Mutating a minibinder against a helix-turn-helix regulator

The target is a helix-turn-helix transcriptional regulator from Gammaproteobacteria.

Target sequence: MRPECLTPFSEHWCVPTGDEVREIIRRTGLTGGQVAKKVGLTGNGASRTVRRWISGETDISYAIWGILCDIAGIQAIWREREGD

Starting minibinder: SPHLSADEAIRILRREFPRRLRAFARAIKKYAGVSEDEAIEQIRQVMERHLAEQPRIPSDQEVLDIAYDAADEVLHERAGLAFADALDIPAHQ

Structure prediction before any mutation:
């Protein structure tokens, strides 16, 4: 997992690859439908959207990525840390 | 009833998406150690719960999406597999 995916949003934030998204989702221990629901996707195609992020077909948004990281135990990547 | 039954949904999958249904059944056989016929029955049982919640009769594509979710739930429940490890099927395959 590249550290530049886990930073506050800026021009230096890197969109995670499909493999990086896959790894974060694996850490959640959730089904695809559960992942989709947690990030506010609804309907029968919601988990298909998640599969497209994992394949790299579509880029995940920073906001959704931040939520997935938090569920996976990487809390609040959007927060700047004083004295890092 | 205004909803699609699980038996009707399986018939749609056999007719419209036979290769995908077979892929789901084979994945469950591989990781959960059941026959393909039992795998399809387990998918049908999970689909029944999702189909009962549909606000309208789902399209064929929505039936396939529900089947993906059902197979994922079966693998998670029966084999402890994470979504990303068990059904690593890109959305366009």
């Amino acid at each position: 997992m590249r550290p530049e995916c886990l930073t506050p949003f800026s021009e230096h934030w890197c969109v995670p690859t499909g493999d990086e998204v896959r790894e974060i989702i694996r850490r959640t221990g959730l089904t695809g439908g559960q992942v989709a629901k947690k990030v506010g996707l609804t309907g029968n195609g919601a988990s298909r959207t998640v599969r497209r992020w994992i394949s790299g077909e579509t880029d995940i948004s920073y906001a959704i990525w931040g939520i997935l990281c938090d569920i996976a135990g990487i809390q609040a990547i959007w927060r700047e840390r004083e004295g890092d | 009833s205004p909803h699609l039954s699980a038996d009707e949904a399986i018939r749609i999958l056999r007719r419209e998406f036979p290769r995908r249904l077979r892929a789901f059944a084979r994945a469950i056989k591989k990781y959960a150690g059941v026959s393909e016929d039992e795998a399809i029955e387990q998918i049908r049982q999970v689909m029944e719960r999702h189909l009962a919640e549909q606000p309208r009769i789902p399209s064929d594509q929505e039936v396939l999406d529900i089947a993906y979710d059902a197979a994922d739930e079966v693998l998670h429940e029966r084999a402890g597999l994470a979504f990303a490890d068990a059904l690593d099927i890109p959305a366009h395959q």

All structures and changes in binding described here are predictions from computation, not experimental observations.

Mutant 1. The starting minibinder is the first template, the design to which a mutant is compared. A82P changes a binder alanine that sits in the loop before helix 5 and rests against target R26. Predicted affinity is higher, and the mutant becomes the template. Proline keeps the same contact, so the gain may come from the backbone: its ring restricts the loop and could hold helix 5 ready for binding.

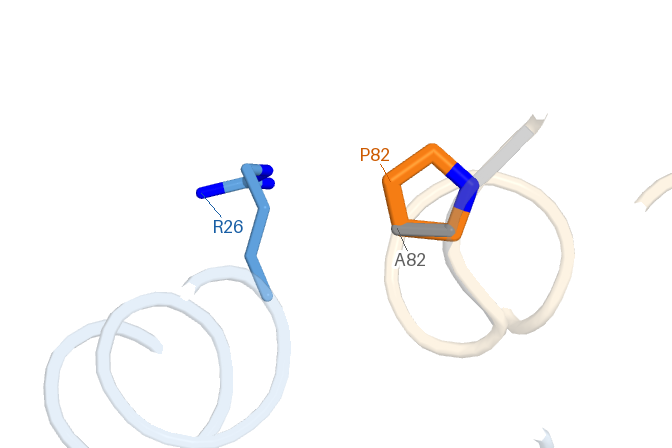
A82P beside target R26, with the old side chain in gray, the new one in orange and target residues in blue. The close-ups each come from a single predicted structure, whose polar contacts are dashed; only those that persist from model to model count as bonds in the text.

Mutant 2. F83H replaces a phenylalanine in binder helix 5 that lies across target T31, G32, R51 and I54. This mutant ranks far lower and is set aside. Histidine keeps T31, G32 and R51 and hydrogen-bonds to the G32 backbone, but loses I54. In this arrangement of the chains, a smaller, more polar ring probably covers the hydrophobic part of the patch too poorly for the hydrogen bond to compensate.

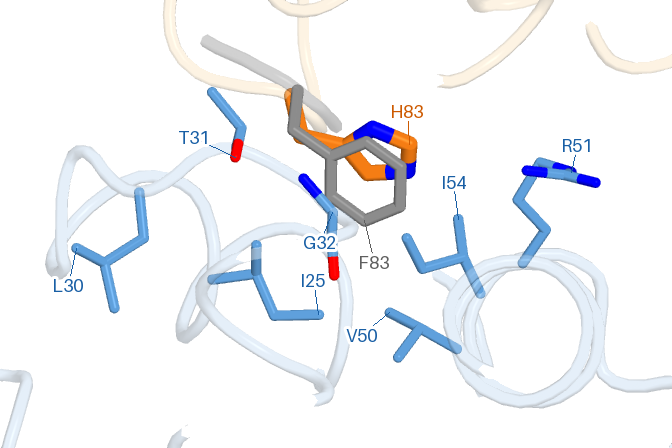
F83H among target I25, L30, T31, G32, V50, R51 and I54.

Mutant 3. In D72E+F83H+D88A+Q93L, binder D72 of helix 4 starts out touching target T31 and hydrogen-bonding to the G32 backbone, while F83 covers the patch just described. D88 in helix 5 and the terminal Q93 have no lasting target contact. The combination outperforms the template in silico, and all four mutations are carried forward. The binder shifts on the target. E72 keeps the G32 hydrogen bond, H83 now lies against L30 and T31, A88 meets R22, and L93 stays free. Binder D69 gains a salt bridge to R51, A84 reaches I25 and L87 reaches G32, while H76 and P82 lose their contacts. No single mutation can be credited, but the shift may explain why a histidine that was costly alone is accommodated here: it occupies a different site.

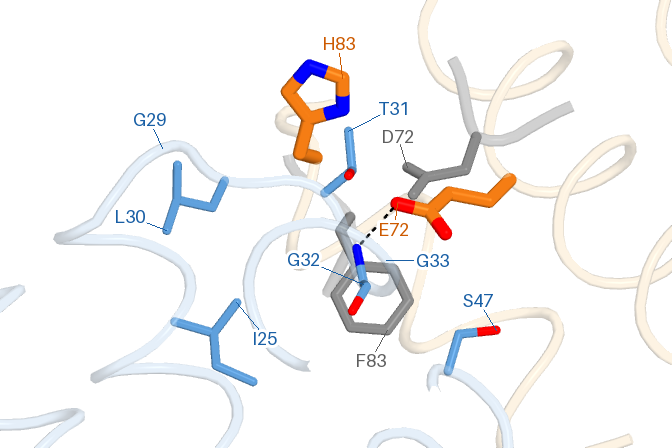
F83H and D72E with target I25, G29, L30, T31, G32, G33 and S47.

Mutant 4. F24L+P90V alters binder helices 2 and 5, at residues that make no consistent contact with the target. The result is a better predicted binder and takes over as the template. L24 remains away from the target and V90 only grazes R51. Elsewhere, binder E72 gains contact with target T31, D85 forms a salt bridge to R22, and L87 settles against I25. Proline lacks the backbone NH needed for helical hydrogen bonding, so removing it may let helix 5 sit better, though a contribution from F24L cannot be excluded.

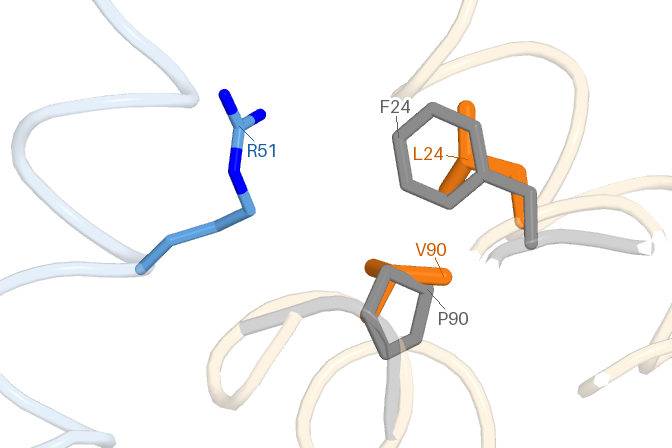
P90V and F24L, with target R51.

Mutant 5. D85K reverses the charge of a helix 5 aspartate that forms salt bridges with target R22 and R26. Predicted affinity is lower, so the template stands. Lysine merely brushes R22, and the contacts of binder E72 with T31, H83 with L30 and A84 with I25 disappear. Losing the attraction to the arginines seems to loosen the neighboring interface as well.

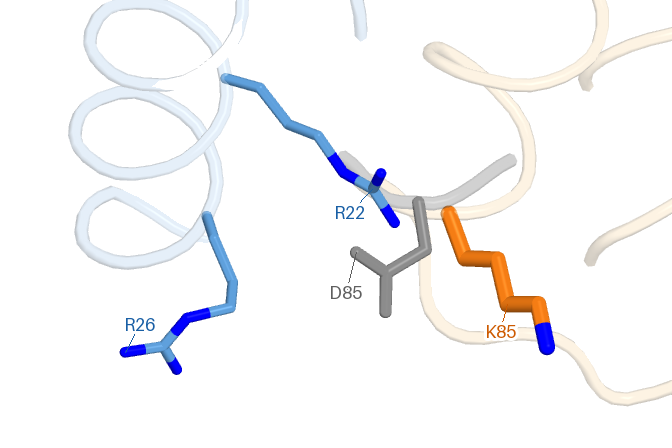
D85K beside target R22 and R26.

Mutant 6. D69L+H83M+A84E+V90L spans binder helices 4 and 5. In the template, D69 hydrogen-bonds to target S47 and pairs with R51, H83 rests on L30 and T31, A84 rests on I25 and R26, and V90 grazes R51. The mutant underperforms by a wide margin in silico and is dropped. L69 makes no stable contact, M83 keeps only T31, E84 trades I25 for R22, and L90 still just skims R51. Binder A91 gains S55, but the D65 salt bridge to R51 is among further losses. Leucine can replace neither polar interaction of D69, which makes it a plausible cause among the four.

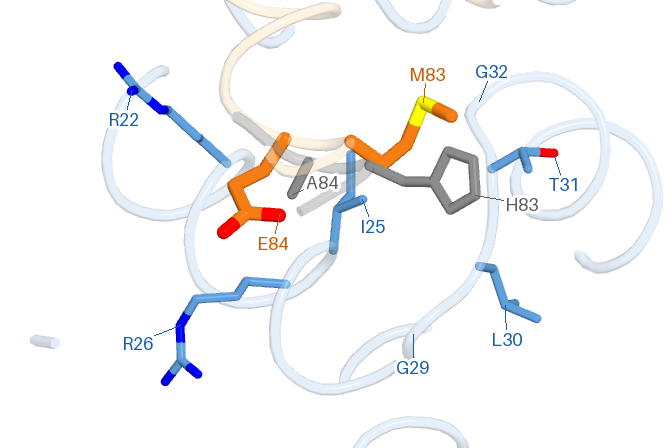
A84E and H83M with target R22, I25, R26, G29, L30, T31 and G32.

Mutant 7. D85Q puts a neutral amide in place of the binder aspartate paired with target R22 and R26. It ranks lower and is not kept. Glutamine hardly reaches R22, and the same neighboring contacts vanish as with D85K. Since neutral and positive replacements behave alike, the likely problem is the missing carboxylate more than repulsion from an added positive charge.

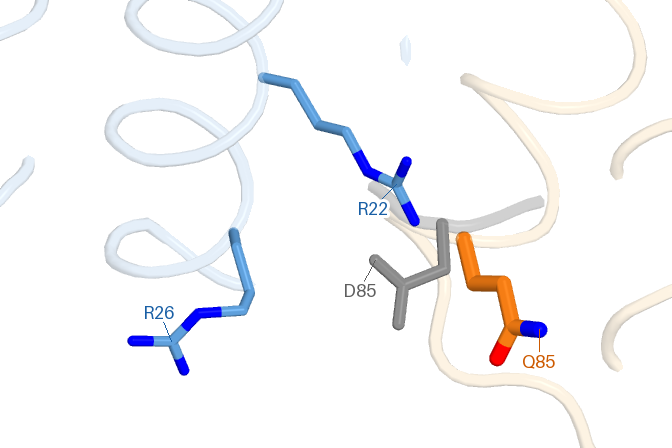
D85Q beside target R22 and R26.

Mutant 8. D65E lengthens a helix 4 side chain that lies against target N44 and R48 and forms salt bridges with R48 and R51. This is a poorer predicted binder, and D65 stays. Glutamate still touches N44 and R48 and pairs with R51, but the R48 salt bridge goes, as does binder Q61's contact with R48. The charge is unchanged, so reach probably matters: the shorter aspartate appears to place its carboxylate where both arginines can use it.

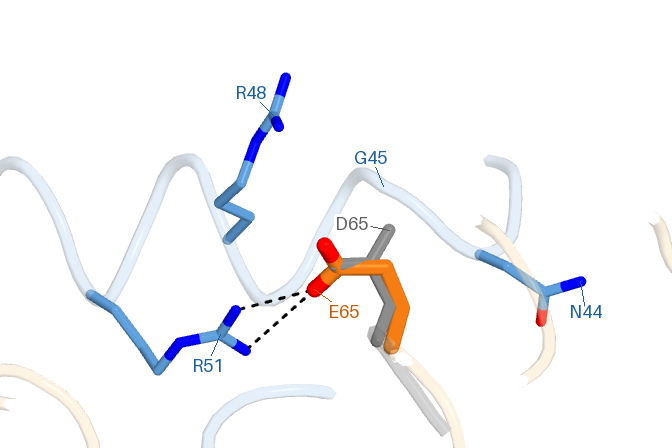
D65E with target N44, G45, R48 and R51.

Mutant 9. Q61R+A91M changes a helix 4 glutamine that touches target R48 and a helix 5 alanine that sits against target R51 and I54. The mutant ranks much lower and is discarded. No reliable bound arrangement emerges, so new contacts cannot be read. An arginine beside R48 could be repelled, and methionine could crowd the space that alanine fills, but the two effects cannot be separated.

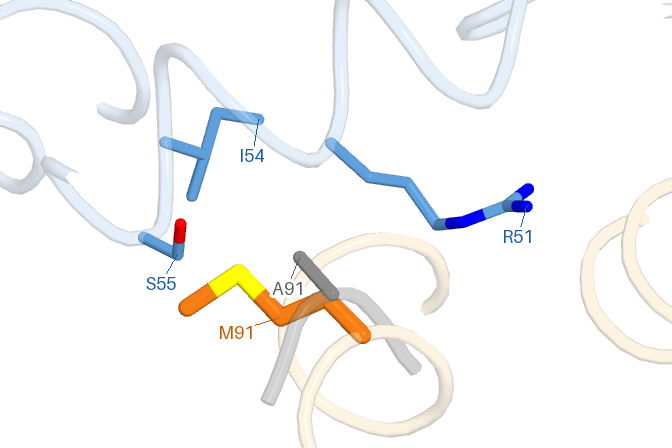
A91M with target R51, I54 and S55.

Mutant 10. P82D+H83M+D85Q+A88Y covers the binder's loop and the start of helix 5. P82 now only brushes target R26, H83 touches L30 and T31, D85 pairs with R22 and R26, and A88 touches R22. Predicted affinity is far lower, leaving the template unchanged. M83 and Y88 keep their predecessors' partners, but D82 makes no lasting contact and Q85 loses the salt bridges. Binder E72, A84 and L87 also let go of T31, I25 and R51, respectively. D85Q is already unfavorable alone, and the larger drop suggests an added cost from the others, perhaps from giving up the loop proline.

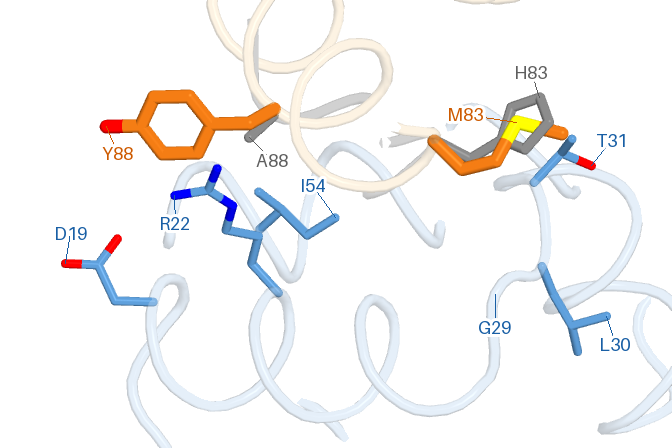
H83M and A88Y with target D19, R22, G29, L30, T31 and I54.

Mutant 11. Q54N+E72K shortens a binder loop residue that hydrogen-bonds to target N44 and reverses the charge of the glutamate that touches T31 and bonds to the G32 backbone. The pair is a much poorer predicted binder and is not adopted. N54 only grazes N44, K72 has no stable partner, and binder D65, H83 and L87 each lose contact as well. A carboxylate can accept a hydrogen bond from a backbone NH whereas lysine's side chain cannot, and asparagine may be too short at position 54. Either could contribute.

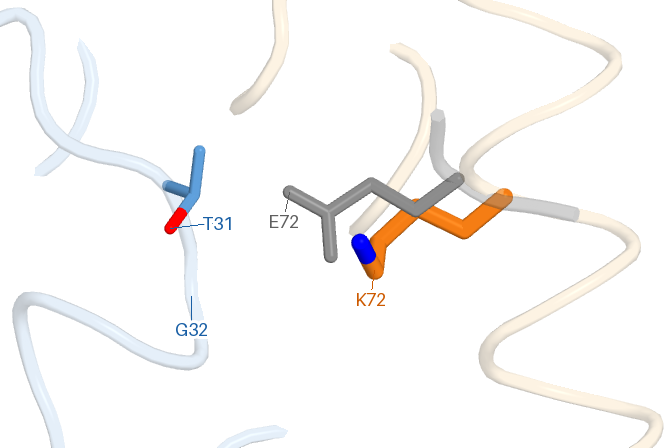
E72K beside target T31 and G32.

Mutant 12. A91K places a long, positive side chain where the binder's alanine meets target R51 and I54. It underperforms heavily in silico, so the alanine remains. Lysine touches R51, R52 and S55 and forms a salt bridge with target E57, and binder P82 regains R26. However, position 91 loses I54, binder D65 and D69 lose their salt bridges to R51, and Q61 loses R48. The lysine's bulk or charge probably disturbs R51, so that a new ion pair comes at the expense of a more valuable network.

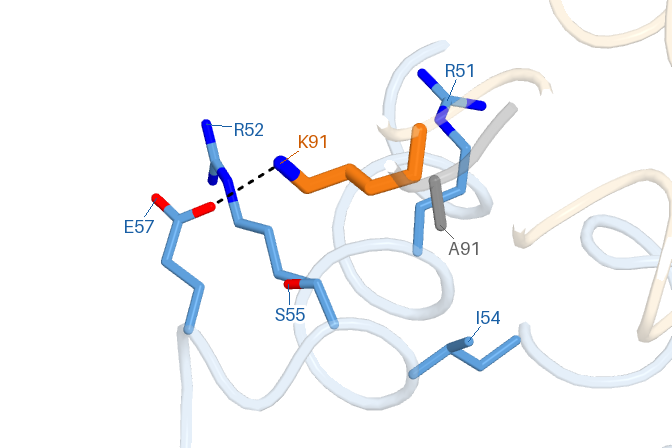
A91K with target R51, R52, I54, S55 and E57.

Mutant 13. D85N+A91Y changes two helix 5 residues, the aspartate paired with target R22 and R26 and the alanine against R51 and I54. Predicted affinity falls sharply, and neither mutation is retained. The complex is too uncertain to assign contacts. Asparagine has the shape of aspartate without its charge, and tyrosine is far larger than alanine, so both changes echo earlier losses at these positions.

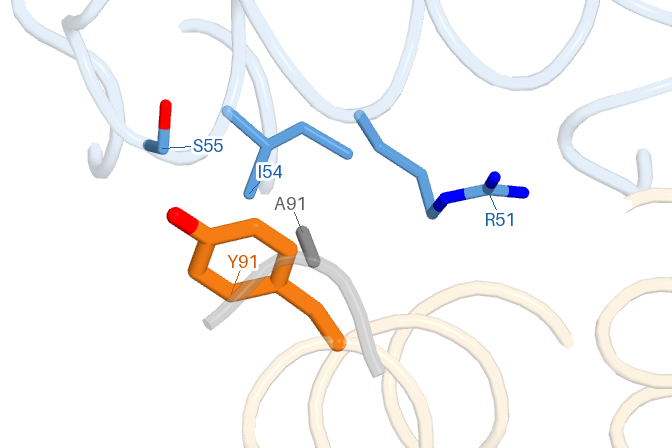
A91Y with target R51, I54 and S55.

Mutant 14. E72K+A91I alters the binder glutamate at target T31 and G32 together with the alanine at R51 and I54. This mutant ranks far below the template, which stays in place. Again there is no trustworthy model of the complex. Isoleucine is uncharged but branched and bulky, which would fit a size limit at position 91, although E72K could account for the drop by itself.

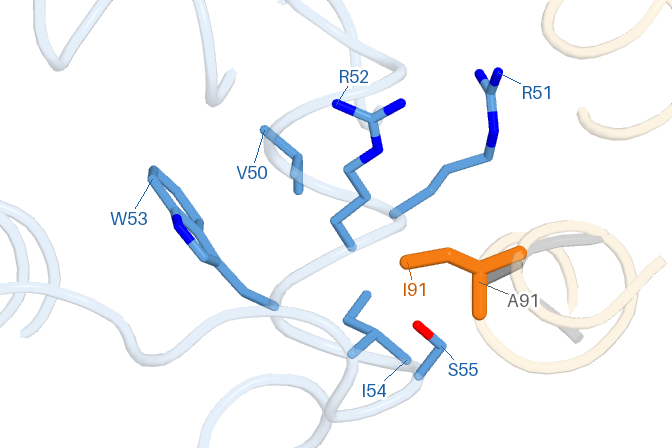
A91I overlaid on the template's pose, with target V50, R51, R52, W53, I54 and S55.

Mutant 15. E62M+D65Q+I66M+E72K reworks binder helix 4. E62, D65 and I66 surround target N44, D65 also pairs with R48 and R51, and E72 holds T31 and G32. The mutant is a far poorer predicted binder and goes no further. Its placement on the target is unresolved. Stripping three acidic residues from a helix that faces arginines, and adding a lysine, probably undermines the charge complementarity, though the share of each mutation is unknown.

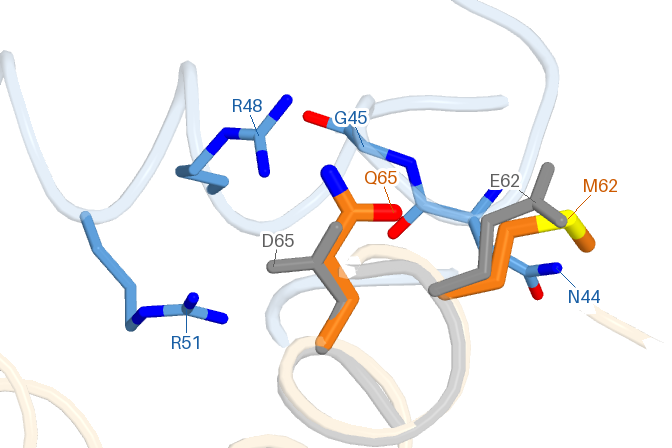
D65Q and E62M overlaid on the template's pose, with target N44, G45, R48 and R51.

Mutant 16. V90P+L93Q restores two starting residues near the binder's C terminus, where V90 skims target R51 and L93 has no regular partner. Predicted affinity is lower, and the template keeps V90 and L93. Neither restored residue holds a target contact. Binder D65 gains G45 but loses its R51 salt bridge, L87 loses I25, and A91 loses I54. This agrees with the idea from mutant 4 that proline distorts helix 5, although here too it is not tested alone.

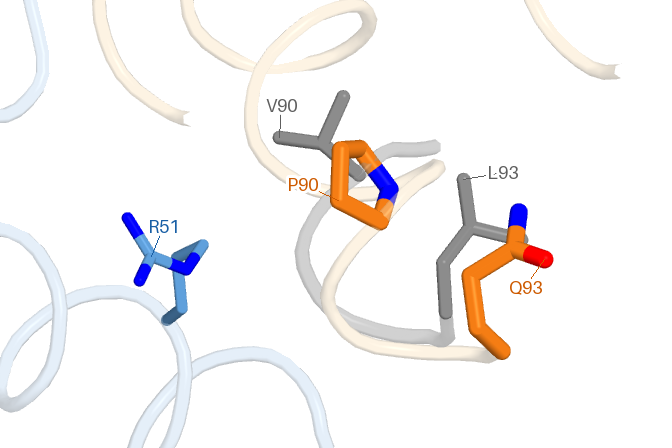
V90P and L93Q, with target R51.

Mutant 17. E16R+E62D+Y68R+H83M involves binder E16, in helix 1 and without a steady target contact, along with E62 against target N44, Y68 against R51, and H83 against L30 and T31. It underperforms greatly in silico and is passed over. R16 stays free, D62 keeps N44, M83 keeps only T31, and R68 brings a positive charge close to R51. Binder E72 leaves T31 and G32 to pair with R51, while D65 loses its own salt bridge to that arginine. Repulsion from R68 may drive this rearrangement, but the other mutations could add to the loss.

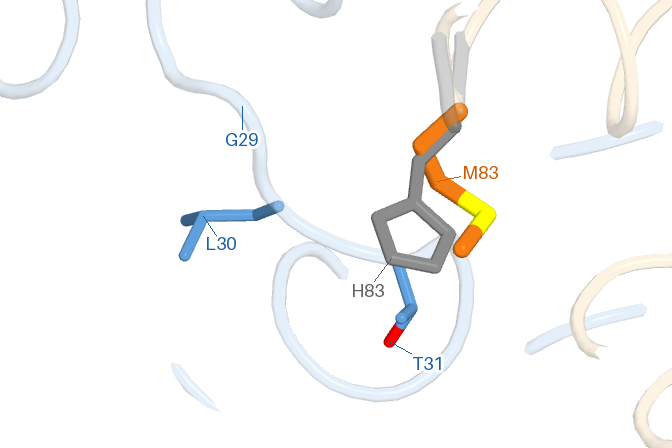
H83M with target G29, L30 and T31.

Mutant 18. D65N+A84Y+V90Q+H92V changes the binder aspartate that touches target N44 and pairs with R48 and R51, plus three helix 5 residues: A84 against I25 and R26, V90 grazing R51, and H92 against I54 and S55. The mutant ranks far lower and does not replace the template. The prediction gives no dependable bound position. Neutralizing D65 and crowding position 84 are both reasonable explanations, and neither is isolated.

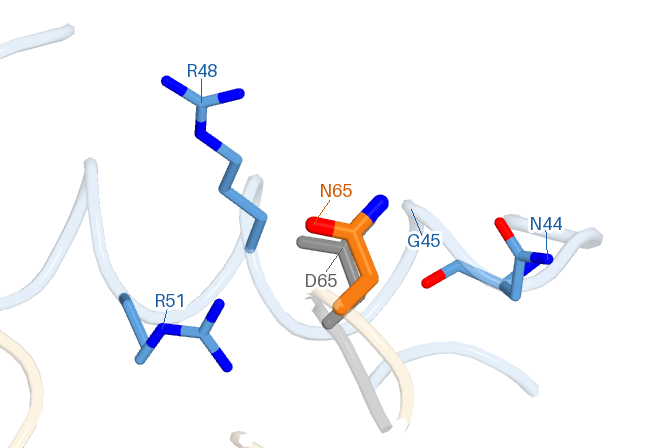
D65N with target N44, G45, R48 and R51.

The best design overall is mutant 4, which carries F24L+D72E+A82P+F83H+D88A+P90V+Q93L. Its predicted affinity is far higher than that of the starting minibinder, and its interface is modelled with confidence.

Final sequence: SPHLSADEAIRILRREFPRRLRALARAIKKYAGVSEDEAIEQIRQVMERHLAEQPRIPSDQEVLDIAYDAAEEVLHERAGLPHADALAIVAHL

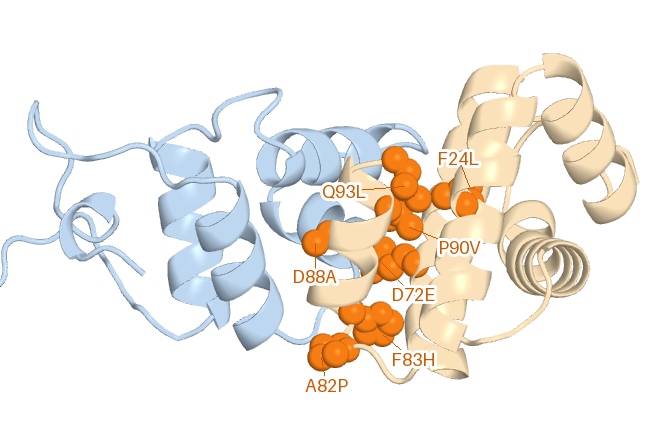
The final complex, with the target in pale blue, the binder in pale orange and side chains that differ from the start as orange spheres.

For this target, the predictions favor well-placed acidic side chains on binder helices 4 and 5. The clearest evidence is for aspartate at 85, facing target R22 and R26, and at 65, facing R48 and R51, where even glutamate does less well. D69 at target S47 and R51 and E72 at the G32 backbone complete the pattern, though their support comes from combined mutations. Binder Q54, E62 and I66 enclose target N44, while Q61 and Y68 offer neutral surfaces to R48 and R51.

Between and beyond these polar anchors, the predictions favor close packing along helix 5: hydrophobic L87 against target I25, G32, R51 and I54, alanines at 84, 88 and especially 91, and H92 at I54 and S55. Position 83 depends on the pose, with phenylalanine preferred before the shift and histidine accommodated at L30 and T31 after it. Proline is favored in the loop at 82, but apparently not within the helix at 90. The changes to avoid are removing the anchoring carboxylates, adding positive charge beside the target's arginines, and enlarging residue 91, even when doing so offers a new salt bridge.